# Shaping a minibinder for a Synechococcus ATP-binding protein

Target, an ATP-binding protein from Synechococcus (possibly a single domain of it): MENPSTHKKIINRIVSVPSMDSWDELINFISTETDQYISDKKKSYGLKLAAEEIISNIVRISEDKEGVIIKIKSQKVTSAKGKLAFELVIADNGVYFNPEFDSLENPSPKIKISERKEGGLGLFLAKVSCDSVKYIYKDFFNIYTLSINMEEIHDKLG

Starting minibinder: MKPSLEELLEELVFLVPYAQTEVVPDIDEDDSEEEKRKKRRNARKKQGQRKRRLRLFRKYLEEIIR

Predicted starting complex, target first:
């Protein structure tokens, strides 16, 4: 059966190369889409932090590799109950990398500095700064979905 | 699943020196002038990336403690 809890409406998308040359383009896309659809400043900054951490990891892993692309799309998702969420979906066809969001724990003080150099606490903060995060690997793409719940649609923004 | 204040402060303790430490390009004497220019440009972009992350995190923190 179809998944009755999901109705997706794609808003915008970008396709680029994950490199320091494209960094400004990628973060501008994230910032513009987030600012346009997320009015709660805490959620907006949290989503930006999470997305930029994931993109930063993709760039670091892939910059010296040929043929790697990154895709980002923004979309609205409506559940069967009418609950609205804003999603950023980030995908790359680079080296397989599962961030293990479901198994990330609140790291103890021992991982403060060394794990940050490797992206450890940053991924944990990404996980907790969004309402949900999800990872799948499909058709040679790492696919990250970052979601922020919205009670009403964006037209309530005065 | 909200980050604790302790977790946020630990992140700040990391991000401040991370953003203040200069990114030095790894230039090899044998690099061409074009390669040297690219490495310097990339180092400047990485420095900007670190400073942006700190700036964004400070704004996030401000919203949490409001």
């Amino acid at each position: 059966m179809e998944n009755p809890s999901t109705h997706k409406k794609i808003i915008n998308r970008i396709v680029s190369v994950p490199s320091m040359d494209s960094w400004d383009e990628l973060i501008n896309f994230i910032s513009t889409e987030t600012d346009q659809y997320i009015s709660d400043k805490k959620k907006s900054y949290g989503l930006k932090l999470a997305a930029e951490e994931i993109i930063s990891n993709i760039v670091r892993i892939s910059e010296d590799k040929e043929g790697v692309i990154i895709k980002i799309k923004s979309q609205k998702v409506t559940s069967a109950k009418g609950k609205l969420a804003f999603e950023l979906v980030i995908a790359d066809n680079g080296v397989y990398f599962n961030p293990e969001f479901d198994s990330l724990e609140n790291p103890s003080p021992k991982i403060k500095i060394s794990e940050r150099k490797e992206g450890g606490l940053g991924l944990f903060l990404a996980k907790v700064s969004c309402d949900s995060v999800k990872y799948i690997y499909k058709d040679f793409f790492n696919i990250y979905t970052l979601s922020i719940n919205m009670e009403e649609i964006h037209d309530k923004l005065g | 699943m909200k980050p604790s204040l302790e977790e946020l402060l630990e992140e700040l303790v990391f991000l401040v020196p991370y953003a203040q430490t200069e990114v030095v390009p790894d230039i090899d004497e044998d690099d061409s002038e074009e390669e040297k220019r690219k490495k310097r440009r990339n180092a400047r972009k990485k420095q900007g990336q670190r400073k942006r992350r700190l700036r964004l995190f400070r704004k996030y923190l401000e919203e949490i403690i409001r």

Every structure and effect on binding here is a model's prediction, presumably a reasonable guess, and none has been measured.

## The two binder helices

Round 1. What happens with F14Q in helix 1 and K45V, F57L and Y60D in helix 2? Binder F14 touches target R116, K45 bonds to target M20 and D21, F57 meets target L49, and Y60 lies against target Y45, G46, L49 and S129.

Prediction: The set is predicted to diminish binding sharply, so the start remains the running best. The model cannot place the variant reliably. Losing three aromatic rings and putting a charge beside target L49 are plausible causes.

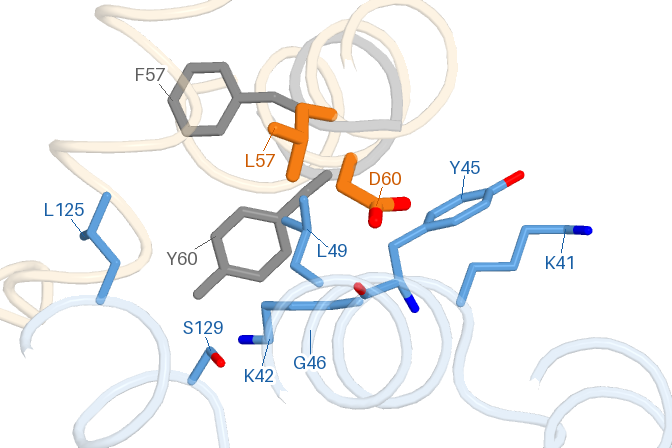
Y60D and F57L overlaid on the earlier pose near target Y45, G46 and L49, with old side chains gray, new ones orange and target residues blue. Only one of the repeated predictions is pictured each time, with dashes for its possible hydrogen bonds; only those that persist from model to model count as bonds in the text.

Round 2. How do E11V in helix 1 and Q49R and Y60W in helix 2 fare? Binder E11 forms a salt bridge with target R116 and touches L125, Q49 rests on target W23, and Y60 sits by target Y45, G46, L49 and S129.

Prediction: Together they are predicted to boost binding, and all three enter the running best. V11 nestles against target L121 and L125, R49 adds a hydrogen bond to target S56, and W60 extends to target V128. Fuller coverage of nonpolar surface probably helps, though no swap can be credited alone.

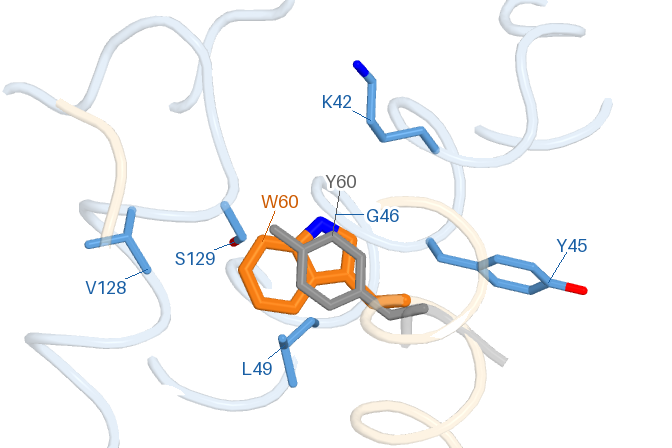
Y60W among target Y45, G46, L49, V128 and S129.

Round 3. What about M1G at the N-terminus, V11I in helix 1, and E63D and I64L in helix 2? Binder M1 touches target F124, K127 and V128, and V11 meets target L121 and L125. Binder E63 lies along target K41, K42 and Y45, with I64 also against K42.

Prediction: These swaps are predicted to diminish binding and are dropped. I11 reaches more surface and L64 keeps its partner, but G1 loses hold, D63 retains only target K42, and binder W60 slips off target L49. The losses may outweigh the gains.

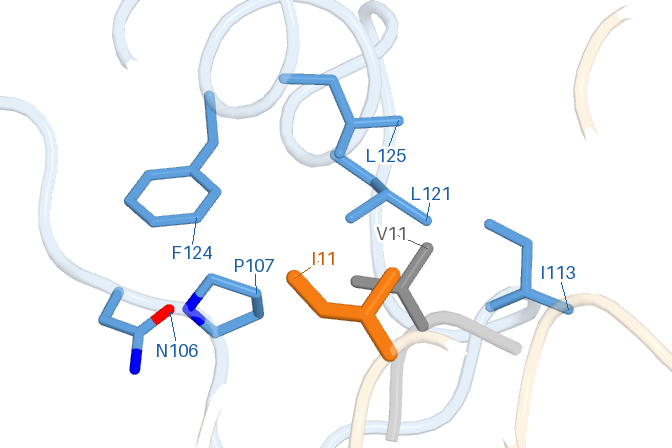
V11I near target P107, L121, F124 and L125.

Round 4. What follows from E10K and Y18W in helix 1 with K46P in helix 2? Binder E10 grazes target I113, Y18 has no lasting partner, and K46 touches target M20.

Prediction: A steep fall is expected: the trio is predicted to diminish binding and is discarded. K10 finds no partner, W18 reaches target I113 and E118, and P46 still meets target M20. Proline lacks the backbone hydrogen a helix needs, so it may distort helix 2.

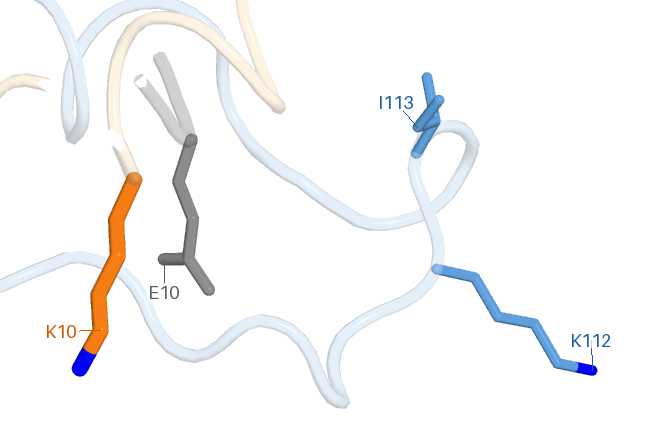
E10K near target K112 and I113.

Round 5. How does the binder take P3W in the opening loop, E10W in helix 1, and F57Y and W60L in helix 2? Binder P3 touches target V128, E10 skims target I113, F57 meets target L125, and W60 spans target Y45, G46, L49, V128 and S129.

Prediction: The combination is predicted to diminish binding greatly, and the running best stands. W3 keeps target V128 and W10 finds target P107 and P109. However, Y57 only brushes target L49, and L60 reaches just target K42 and G46. Tryptophans elsewhere apparently cannot replace the packing lost at 57 and 60.

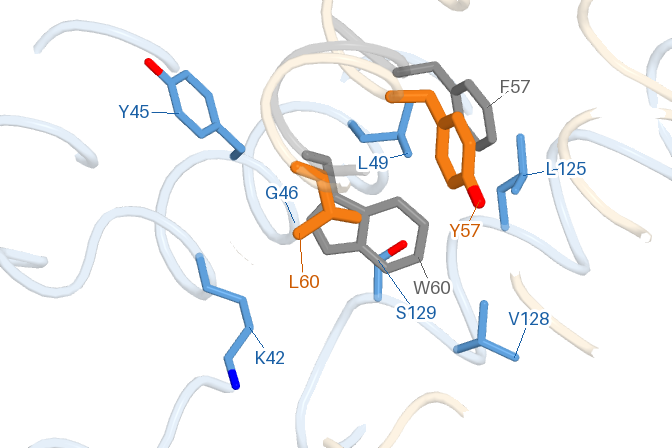
W60L and F57Y near target Y45, L49, L125 and V128.

## The middle of helix 2

Round 6. What does K46E do alone? The binder's lysine rests against target M20.

Prediction: This charge reversal is predicted to boost binding and joins the running best. E46 sits near the like charge of target E118, which would normally be a cost, but binder R53 gains a salt bridge to E118. The benefit may be indirect, with the swap helping that arginine into position.

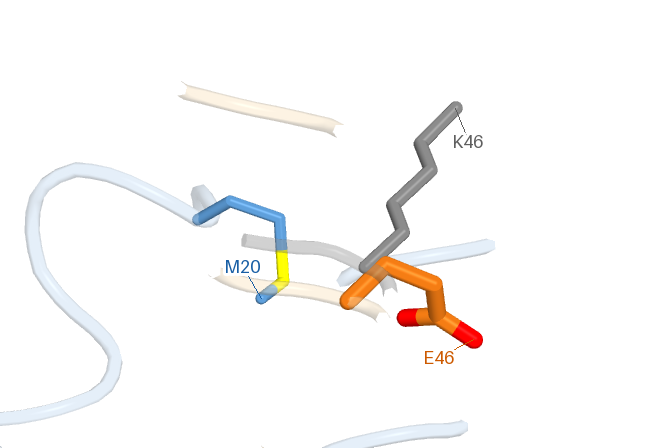
K46E beside target M20.

Round 7. What comes of R52E, R53Y, F57L and K59I, all in helix 2? Binder R52 touches target I27, hydrogen-bonds to S31 and pairs with E52, while binder R53 pairs with target E53 and E118. F57 meets target L125, and K59 meets target Y45.

Prediction: They are predicted to diminish binding severely and are left behind. No dependable pose emerges. Removing both arginines and facing an acidic patch with glutamate is a likely cause.

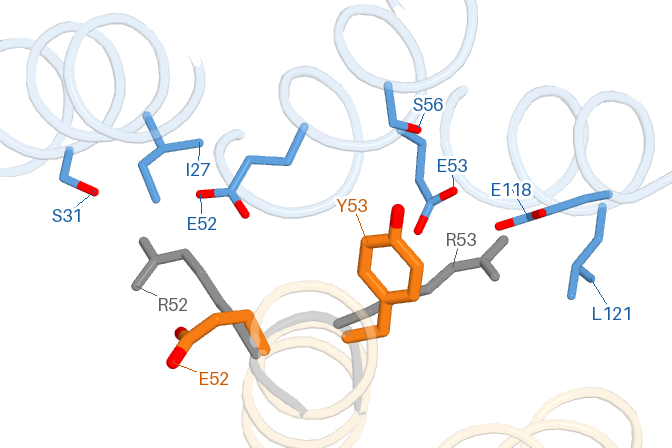
R52E and R53Y overlaid on the earlier pose near target S31, E52, E53 and E118.

## Position 14 and the length of helix 2

Round 8. Does F14Y in helix 1 matter? The binder's phenylalanine lies against target S114 and L121.

Prediction: Binding is predicted to stay about level, so the swap is not kept. Y14 touches target I113 and L121, suggesting that either ring serves.

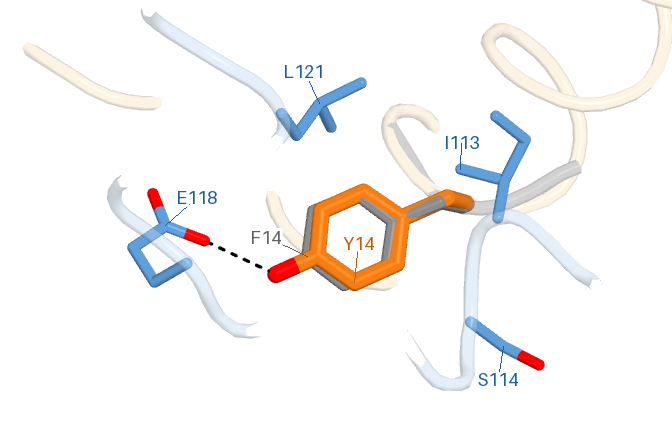
F14Y near target I113, S114 and L121.

Round 9. What if F14Y comes with Q20K in helix 1 and N42D and R55Y in helix 2? Binder F14 touches target S114 and L121, N42 grazes target D21, and Q20 and R55 have no regular partners.

Prediction: The four are predicted to boost binding and become part of the running best. Y14 keeps target L121, K20 stays free, D42 nears the like-charged target D21, and Y55 brushes target Y45. These contacts do not explain the gain. F14Y alone was neutral, so the other swaps or their combination presumably matter.

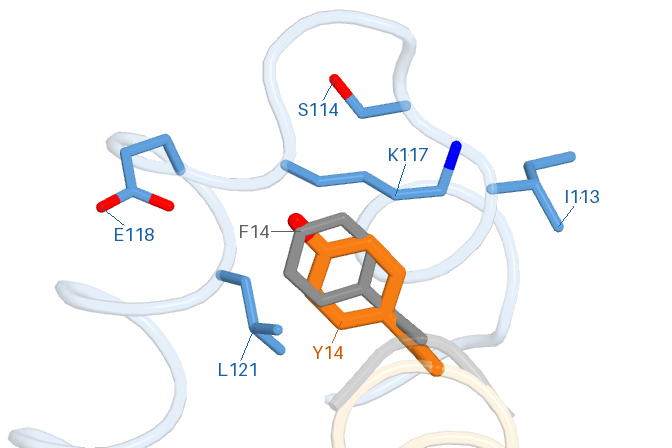
F14Y near target S114, E118 and L121.

Round 10. Where do K2N in the opening loop and K45S, R53H and E63D in helix 2 lead? Binder K2 is unengaged, K45 hydrogen-bonds to the backbone of target M20, R53 pairs with target E53 and E118, and E63 lines target K41, K42 and Y45.

Prediction: This variant is predicted to diminish binding heavily and is set aside. N2 remains free, S45 hardly reaches target M20, H53 hydrogen-bonds to target E53 without either salt bridge, and D63 keeps only target K42. The shorter side chains probably lack the necessary reach or charge.

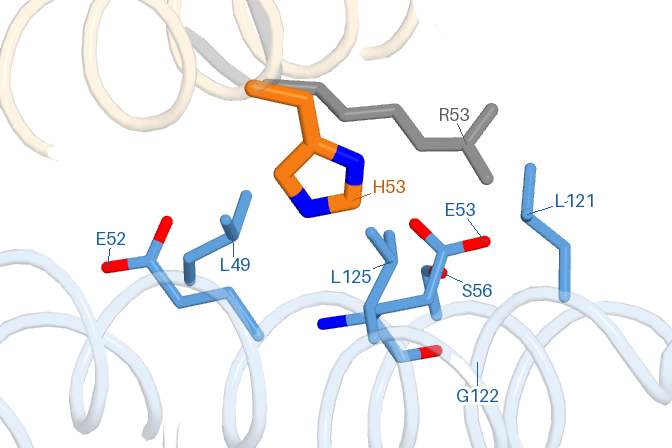
R53H near target E52, E53 and L121.

Round 11. How about Y14F in helix 1 with R53M, Y55R and E63L in helix 2? Binder Y14 touches target L121, R53 bridges to target E53 and E118, Y55 skims target Y45, and E63 contacts target K41, K42 and Y45.

Prediction: The changes are predicted to diminish binding, and none is kept. F14 and L63 preserve their partners, while R55 has none. M53 lies against target E53 and L121 but is uncharged. That may be costly, even though binder R49 now pairs with target E53.

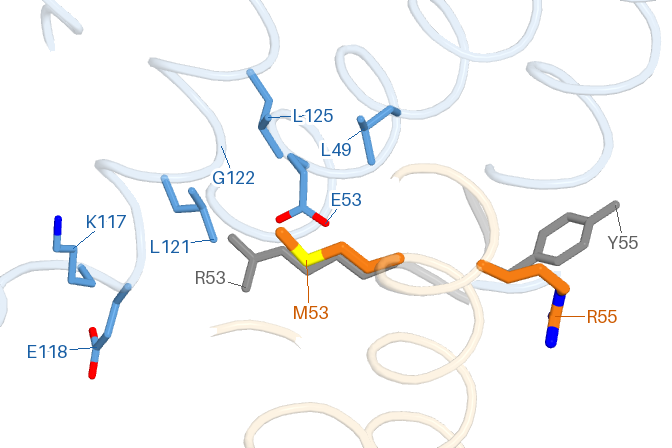
R53M and Y55R near target L49, E53, E118 and L121.

## The N-terminal end and position 59

Round 12. What is the effect of E7Q in helix 1? The binder's glutamate rests on P107 in a target loop.

Prediction: No real change in binding is predicted, and E7 stays. Glutamine makes the same contact, so the charge seems unimportant.

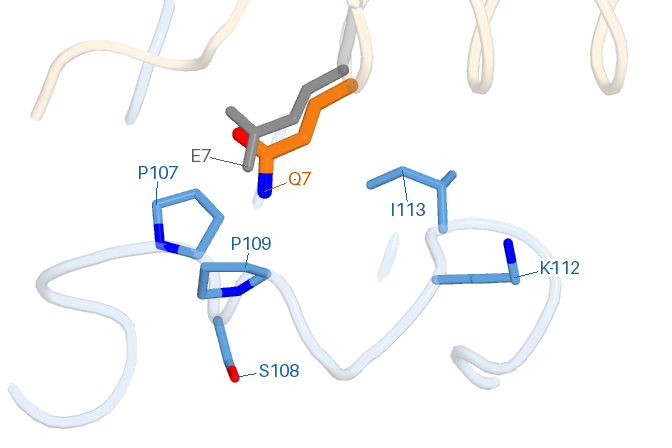
E7Q near target P107, S108 and P109.

Round 13. What if E7Q and Y14F in helix 1 join V24I in the connecting loop and K59G in helix 2? Binder E7 touches target P107, Y14 meets target L121, V24 has no partner, and K59 leans on target Y45.

Prediction: The set is predicted to leave binding much the same and is not adopted. Q7 skims the target loop, F14 keeps target L121, and I24 remains free. G59 scarcely meets target Y45, but binder Y55 settles against it, perhaps compensating.

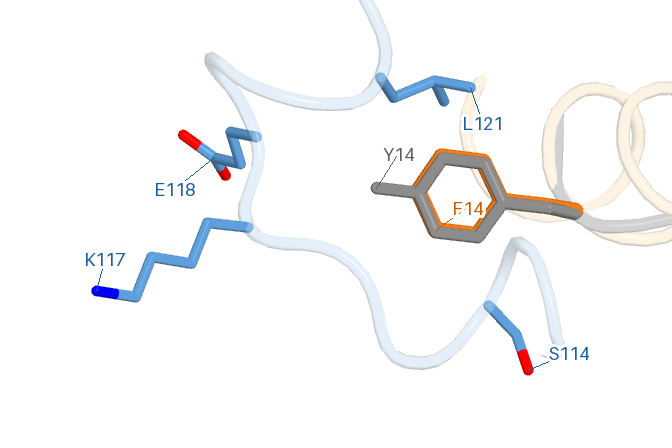
Y14F near target S114, E118 and L121.

Round 14. How do K2P in the opening loop and E7Q and Y18D in helix 1 perform? Binder K2 is free, E7 touches target P107, and Y18 hydrogen-bonds to target E118.

Prediction: Predicted binding holds steady, as does the running best. P2 and D18 lack partners, and Q7 brushes target P109 and F124. The lost hydrogen bond may be minor, or offset by a new salt bridge from binder K45 to target D24.

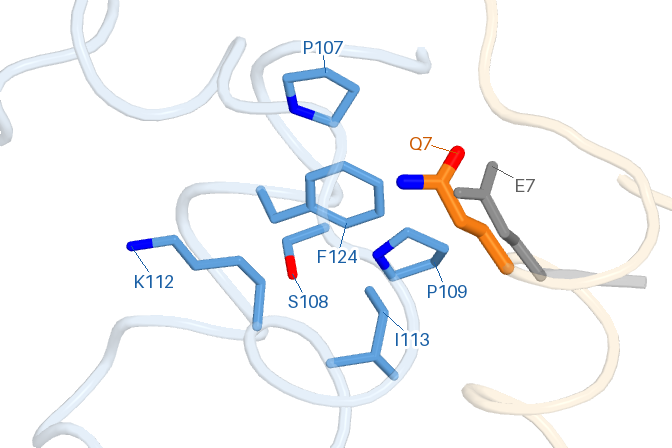
E7Q near target P107, P109 and F124.

Round 15. What does M1S do at the binder's N-terminus? In the running best, this methionine has no persistent target contact.

Prediction: The swap is predicted to have little effect on binding and is passed over. S1 grazes target N106 and K127, and binder E7 gains a hydrogen bond to N106. These peripheral contacts seem to add little.

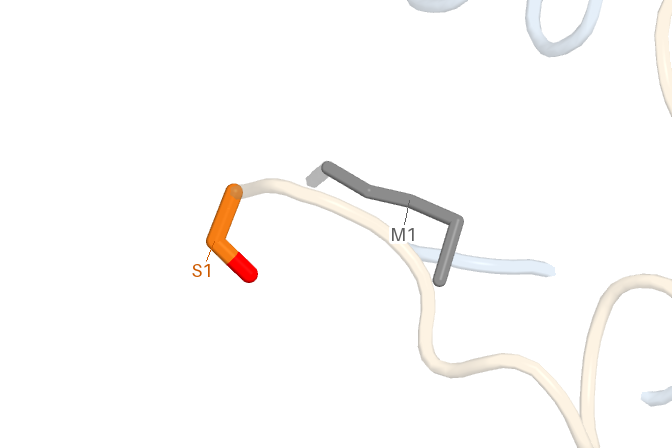
M1S with the old binder overlaid on the new pose and no target residue close enough to draw.

Round 16. What happens with K59G alone in helix 2? The binder's lysine lies against target Y45.

Prediction: Binding is predicted to be essentially unchanged, and K59 remains. Glycine barely reaches target Y45, while binder Y55 again closes on that ring and may stand in for the lysine.

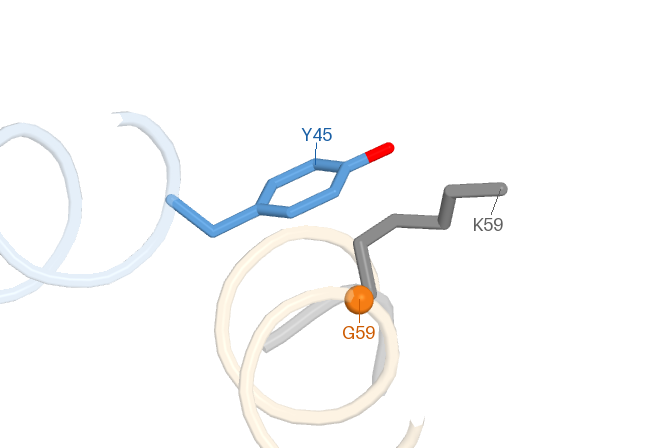
K59G beside target Y45.

Round 17. What do M1S, E7Q and K59G do together? The binder's terminal M1 is free, E7 in helix 1 touches target P107, and K59 in helix 2 touches target Y45.

Prediction: The trio is predicted neither to boost nor to diminish binding, and is not retained. S1 hydrogen-bonds to target N106 through its backbone, Q7 bonds to the backbone of target P107, and Y55 covers target Y45. Such exposed hydrogen bonds may merely replace bonds to water.

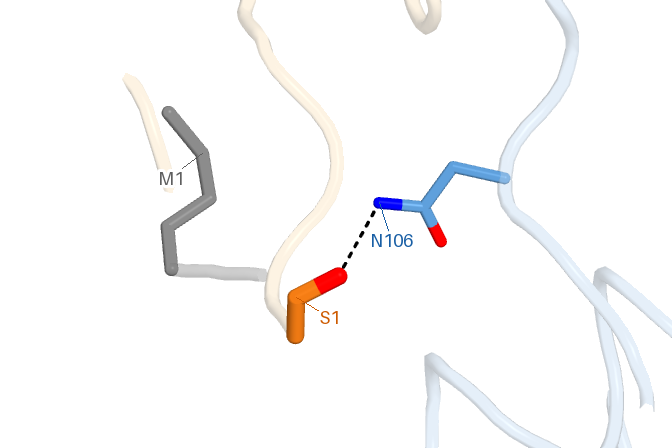
M1S near target N106, with the old binder overlaid on the new pose.

## Around positions 52 and 56

Round 18. What results from E6D in helix 1 and E46Y, R52K and L56F in helix 2? Binder E6 is free, E46 grazes target M20, R52 engages target I27, S31 and E52, and L56 fits against target K48, L49 and E52.

Prediction: The swaps are predicted to diminish binding markedly and are dropped. D6 stays free, Y46 rests on target M20, and F56 keeps leucine's partners. K52 touches only target W23, and binder K45 loses its bond to target M20. Lysine may be unable to reproduce arginine's branched bonding, though the other swaps could share the blame.

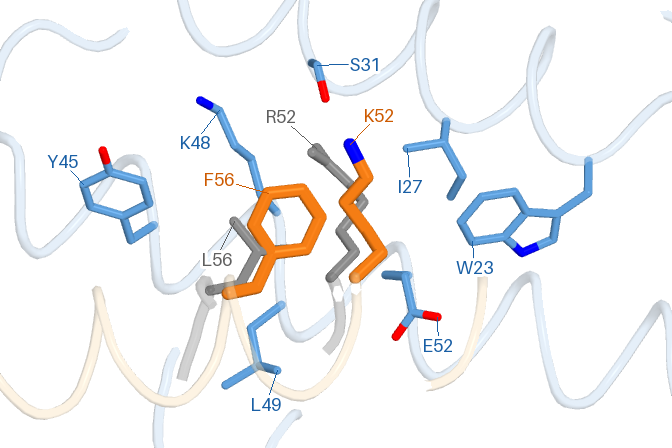
L56F and R52K near target W23, S31, L49 and E52.

## What this target wants

The overall best is the design from round 9, carrying E11V, F14Y, Q20K, N42D, K46E, Q49R, R55Y and Y60W. It is predicted to bind far better than the start, and the model is confident of its interface.

Final minibinder: MKPSLEELLEVLVYLVPYAKTEVVPDIDEDDSEEEKRKKRRDARKEQGRRKRRLYLFRKWLEEIIR

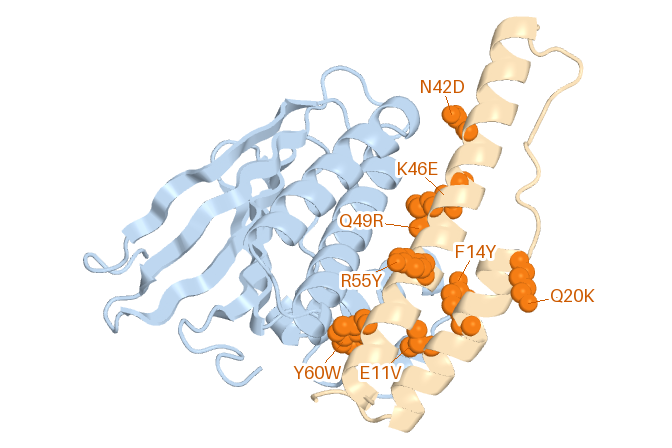
The final complex, with the target pale blue, the binder pale orange and side chains that differ from the start as orange spheres.

The predictions favor an interface carried mainly by binder helix 2. Its arginines at 49, 52 and 53 suit the acidic target residues E52, E53 and E118, and K45 reaches the backbone of target M20. Glutamate is preferred over lysine at binder position 46, the only gain traced to a single swap.

They also favor nonpolar packing: binder L56, F57 and a large W60 around target L49, with V11 and either aromatic ring at 14 against target L121. A long side chain at binder position 63 covers target K41, K42 and Y45. Binder positions 1, 7 and 59 tolerate the swaps tried singly there in the final design.

The predictions argue against replacing R52 or R53, shortening K45 or E63, shrinking W60, or putting proline within helix 2. Each of these warnings comes from swaps made in groups, so their individual costs remain uncertain.